The target was the GIY-YIG domain of UvrABC system protein C from Lactobacillus delbrueckii subsp. bulgaricus.

Target sequence: EKAGCYLMKDVNGKVIYVGKSKNLKNRVRSYFKSSQEGRRAELVKNIADYDIIVVDSDKEAFLLEVTLIKKYQPYYNV

Starting minibinder: QSMDEEIEDFFGEVSPEELVDIFEKLSPEEKIIFIKFVATVQLGLSFTEEQKELFEKAKEEKEEIRKARQ

Backbone model:
């Protein structure tokens, strides 16, 4: 079963957020964190490009996500 | 059924491979809107009308892909 990571990039090509498909399912369960709404809206405004990386399993997607976050230090992944 | 429930159902049903297939059927402009939609879902923000329209198209593309695999 395949899984995936996605990289969200700003207009300059800088990676500003990394996520994976499993987090999308979990996100629906965790609505409306009020303290961070302005920063989150800023992320969406700044997205100008993306990449998607498909991998063979959820475990590989998790490891890839950790690797990409460490590599790029994306501003919106706290 | 609310839009939040529809989104939960969609992402609970679609596989990563299907999501890539849906994404590849979108125009370049639609792809940017869809990626912003994904971010909006992850961050719990309000959807624009443009994102709502694209979500309806994504549901249609999922159904077409599944019919083609039968």

Every structure and outcome here was computed rather than measured, so real binding may differ.

## Round 1: Phe23Leu

With Phe23Leu in place, the binder was predicted to bind far more tightly. On its second helix, phenylalanine had rested against the target's Tyr50 and Ile52, and leucine kept only Tyr50. Elsewhere, binder Asp9 gained a salt bridge to target Arg27. Perhaps the smaller side chain let the helices settle better. This variant became the template, our running best.

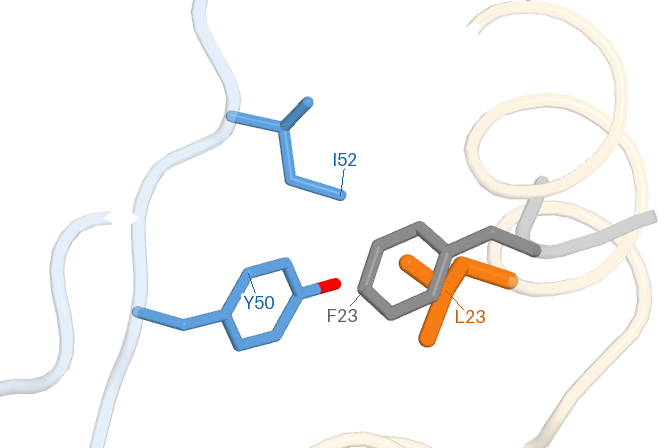
Phe23Leu, with the old side chain in gray, the new one in orange, and target Tyr50 and Ile52 in blue. Here and below, any dashes link polar atoms that lie close in one sampled model; only those that persist from model to model count as bonds in the text.

## Round 2: Asp9Tyr

Asp9Tyr left predicted affinity about level. This first-helix position gave up its bridge to target Arg27, and tyrosine found no steady partner. New salt bridges from binder Asp4 and Glu8 to target Lys33 may have compensated. The template stayed.

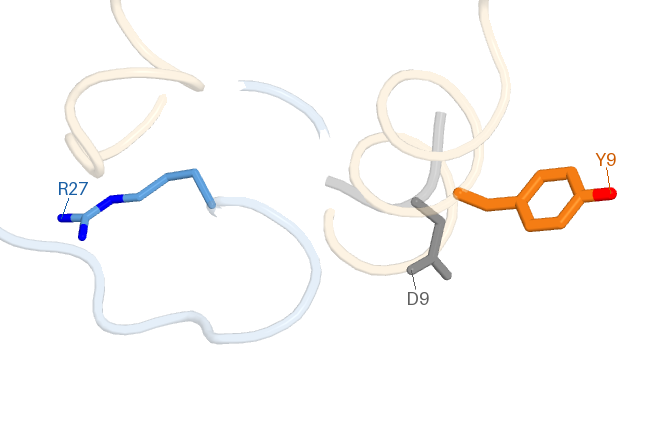
Asp9Tyr beside target Arg27.

## Round 3: Gly12Tyr

Checked in silico, Gly12Tyr looked like a downgrade. Glycine, on the first helix, had only grazed target Lys25. Tyrosine reached the target's Lys22, Asn23, Leu24 and Arg27 and hydrogen-bonded to its Val28 backbone. But binder Phe11 and Val38 both lost target Leu24, so the ring may have displaced better packing than it supplied.

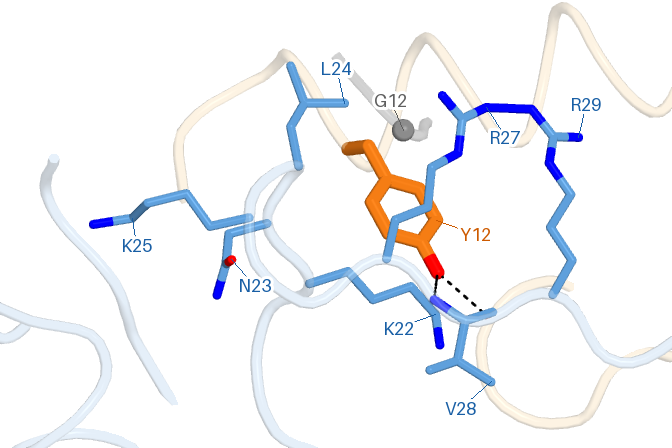
Gly12Tyr among target Lys22, Asn23, Leu24, Lys25, Arg27 and Val28.

## Round 4: Val38Ile

Owing to Val38Ile, the modelled complex strengthened. On the third helix, valine had touched target Leu24, and isoleucine held that contact while reaching target Tyr6. Its extra carbon plausibly filled hydrophobic space between them. The mutation joined Phe23Leu in the template.

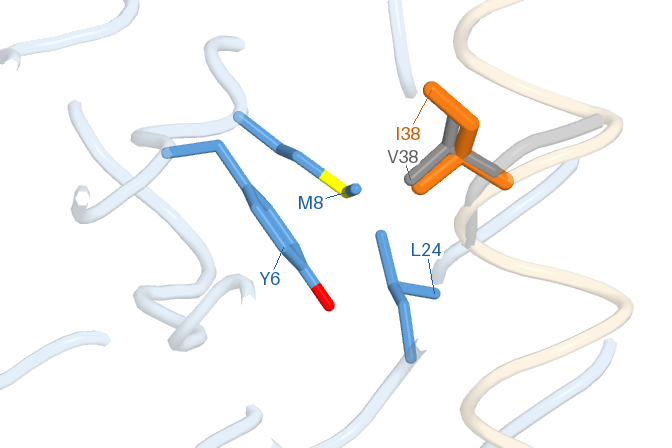
Val38Ile with target Tyr6, Met8 and Leu24.

## Round 5: Thr40Met

Once Thr40Met was made, the binder was expected to grip far more loosely than the template. Methionine packed against target Val44, which threonine had merely brushed. Further along the third helix, however, binder Leu43 lost its backbone hydrogen bond to target Arg40 and its contact with the target's own Leu43. The added bulk may have pried that end away.

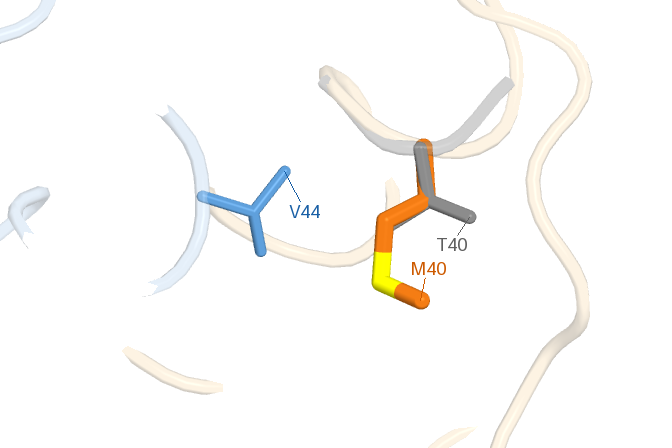
Thr40Met next to target Val44.

## Round 6: Val20Lys

The Val20Lys variant was one to drop, with weaker predicted binding. Valine had seated the second helix against target Ile52, whereas lysine only skimmed that residue and nearby Val54. A long, charged side chain probably suited this greasy patch poorly.

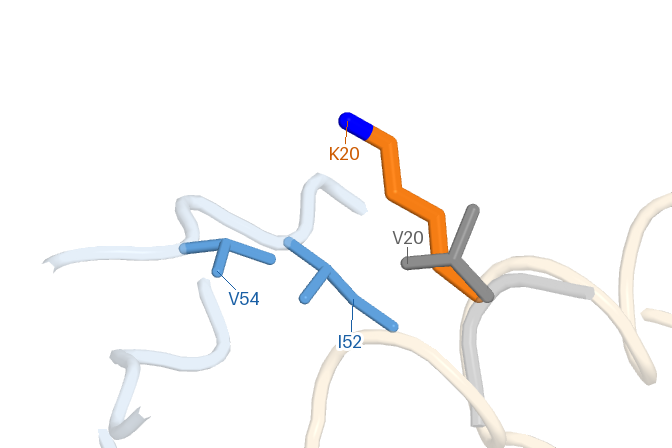
Val20Lys with target Ile52 and Val54.

## Round 7: Val20Asp

With Val20Asp in place, the modelled binder held on more loosely. Aspartate still met target Ile52, but binder Pro16 and Glu17 lost their packing against target Lys2. Both charges had now fared worse than valine, suggesting a preference for a nonpolar residue.

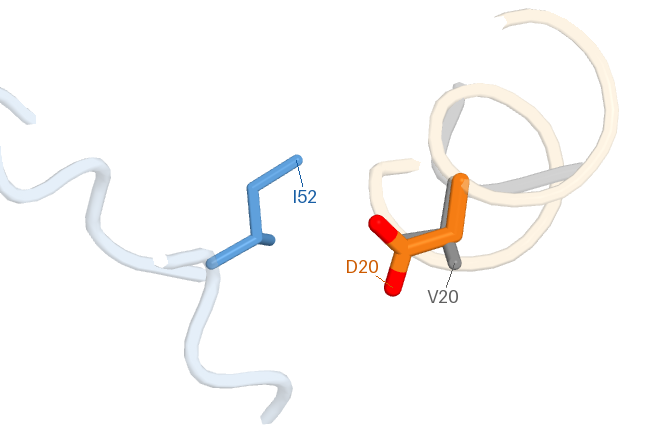
Val20Asp beside target Ile52.

## Round 8: Ile35Leu

Ile35Leu brought a large loss in predicted affinity. From the third helix, isoleucine had contacted the target's Met8 and Tyr50. Leucine kept Tyr50 but traded Met8 for Asp49. These side chains are isomers, so the likely issue was shape, with the shifted branch missing a hydrophobic partner.

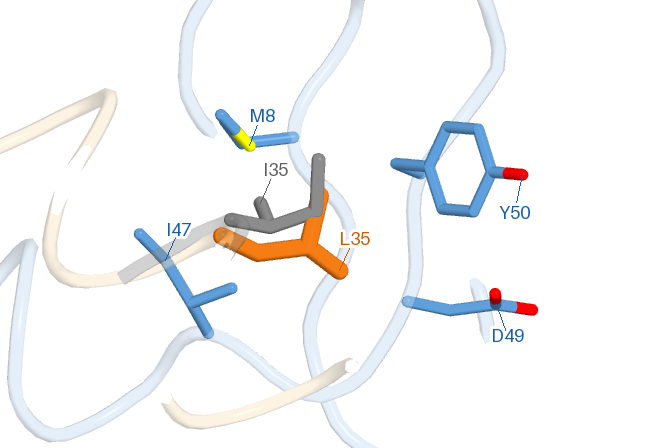
Ile35Leu with target Met8, Ile47, Asp49 and Tyr50.

## Round 9: Leu43Lys

Checked computationally, Leu43Lys looked like a severe downgrade. The binder's leucine had tied the end of the third helix to target Arg40 and Leu43. The variant could not be placed reliably, so its contacts were unknown, though a positive charge near that arginine could well have been unfavorable.

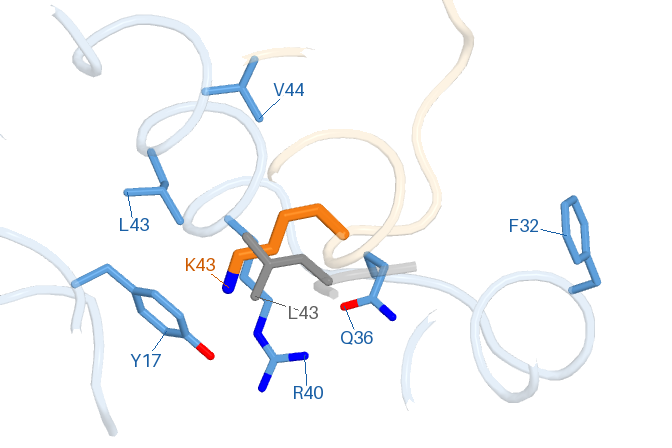
Binder Leu43Lys with target Tyr17, Arg40, Leu43 and Val44.

## Round 10: Asp4Asn

With Asp4Asn, the predicted complex weakened sharply. Aspartate, early in the first helix, had no stable target contact, while asparagine touched target Tyr31. Far away, binder Leu43 lost its hydrogen bond to target Arg40, and binder Leu45 its packing there. Losing a negative charge near a basic stretch of the target may have mattered, but the local contacts did not explain so large an effect.

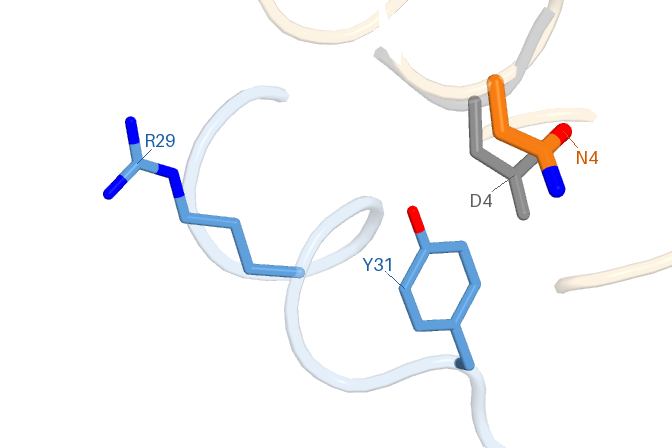
Asp4Asn with target Arg29 and Tyr31.

## Round 11: Gln42Val

Once Gln42Val was made, the expected grip about matched that of the template, which was retained. Glutamine, on the third helix, had hydrogen-bonded to target Tyr6 and leaned on target Tyr17. Valine met target Leu24 instead, and that hydrophobic contact apparently offset the losses.

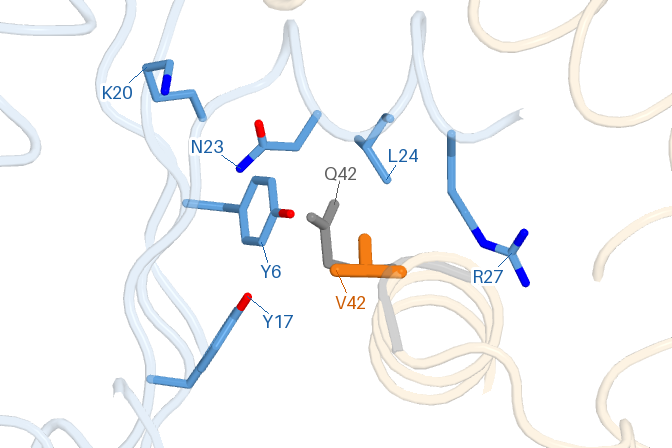
Gln42Val with target Tyr6, Tyr17 and Leu24.

## Round 12: Gln42Met

The Gln42Met variant was a keeper, predicted to bind better. Methionine also gave up glutamine's hydrogen bond, but it packed against both target Tyr6 and Leu24, where valine had reached only Leu24. Target Tyr6 also gained binder Leu19 while losing binder Ile38. Nonpolar character combined with length seemed to help, and the mutation entered the template.

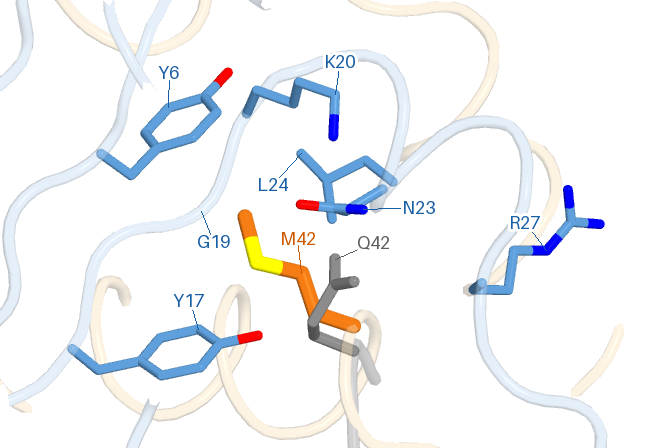
Gln42Met with target Tyr6, Tyr17 and Leu24.

## Round 13: Ile35Leu

When Ile35Leu was applied to the updated template, predicted binding loosened. Leucine touched the target's Ile47, Asp49 and Tyr50 but again lost its Met8, supporting the idea that isoleucine's branching fitted better.

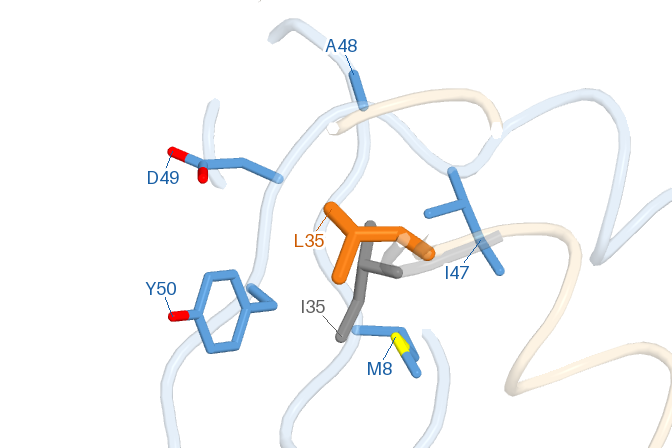
Ile35Leu among target Met8, Ile47, Ala48, Asp49 and Tyr50.

## Round 14: Val41Tyr

Val41Tyr gave roughly unchanged predicted affinity. On the third helix, tyrosine kept valine's contact with target Leu24 and added hydrogen bonds to that residue's backbone and to target Arg27. However, binder Ile38 lost target Leu24 and binder Met42 lost target Tyr6, possibly cancelling the benefit. Valine stayed.

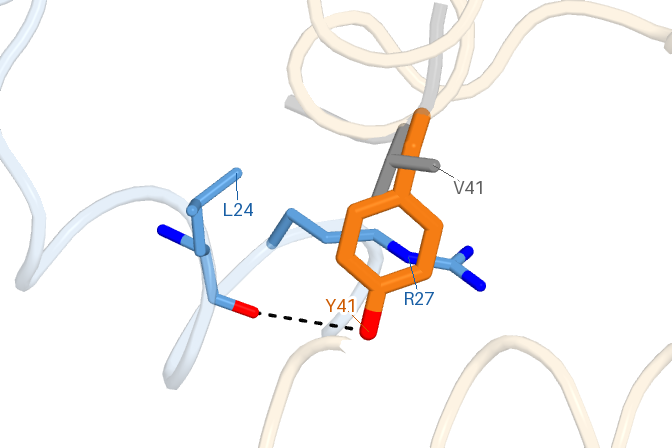
Val41Tyr beside target Leu24 and Arg27.

## Round 15: Ile32Tyr

Checked in silico, Ile32Tyr looked like a major downgrade. Isoleucine, early in the third helix, had only light contact with target Ile47, Ala48 and Asp49. The ring may have lacked room, but with no trustworthy arrangement of the complex, that remained a guess.

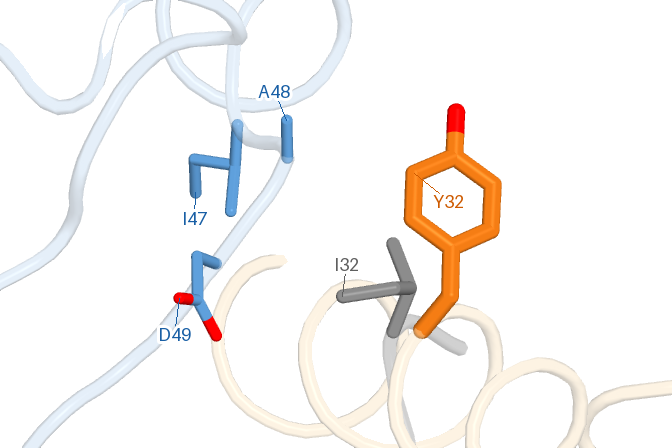
Ile32Tyr with target Ile47, Ala48 and Asp49.

## What this target wanted

The best design carried Phe23Leu+Val38Ile+Gln42Met. Its interface was confidently modelled, and it was predicted to bind far better than the start.

Final sequence: QSMDEEIEDFFGEVSPEELVDILEKLSPEEKIIFIKFIATVMLGLSFTEEQKELFEKAKEEKEEIRKARQ

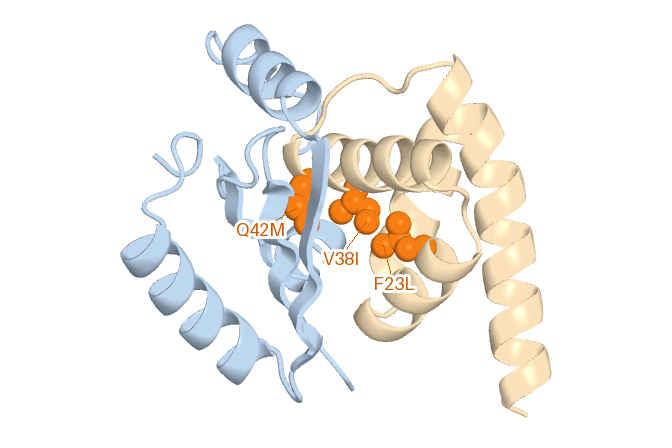
The final complex, with the target in pale blue, the binder in pale orange and the mutated side chains as orange spheres.

The predictions favored a hydrophobic face built mainly from the binder's second and third helices. On the second, Val20 covered target Ile52, and leucine was preferred over phenylalanine at position 23, against target Tyr50. On the third, Ile35 supplied the branching to span target Met8 and Tyr50. Binder Ile38 and the long, nonpolar Met42 met target Leu24, with the methionine also reaching target Tyr6. Binder Leu43 anchored the helix end at target Arg40.

The predictions disfavored charge at binder position 20, lysine at 43, leucine at 35, asparagine in place of Asp4, and the bulkier residues tried at 12, 32 and 40. Extra contacts, even hydrogen bonds, tended not to help when the surrounding hydrophobic packing gave way.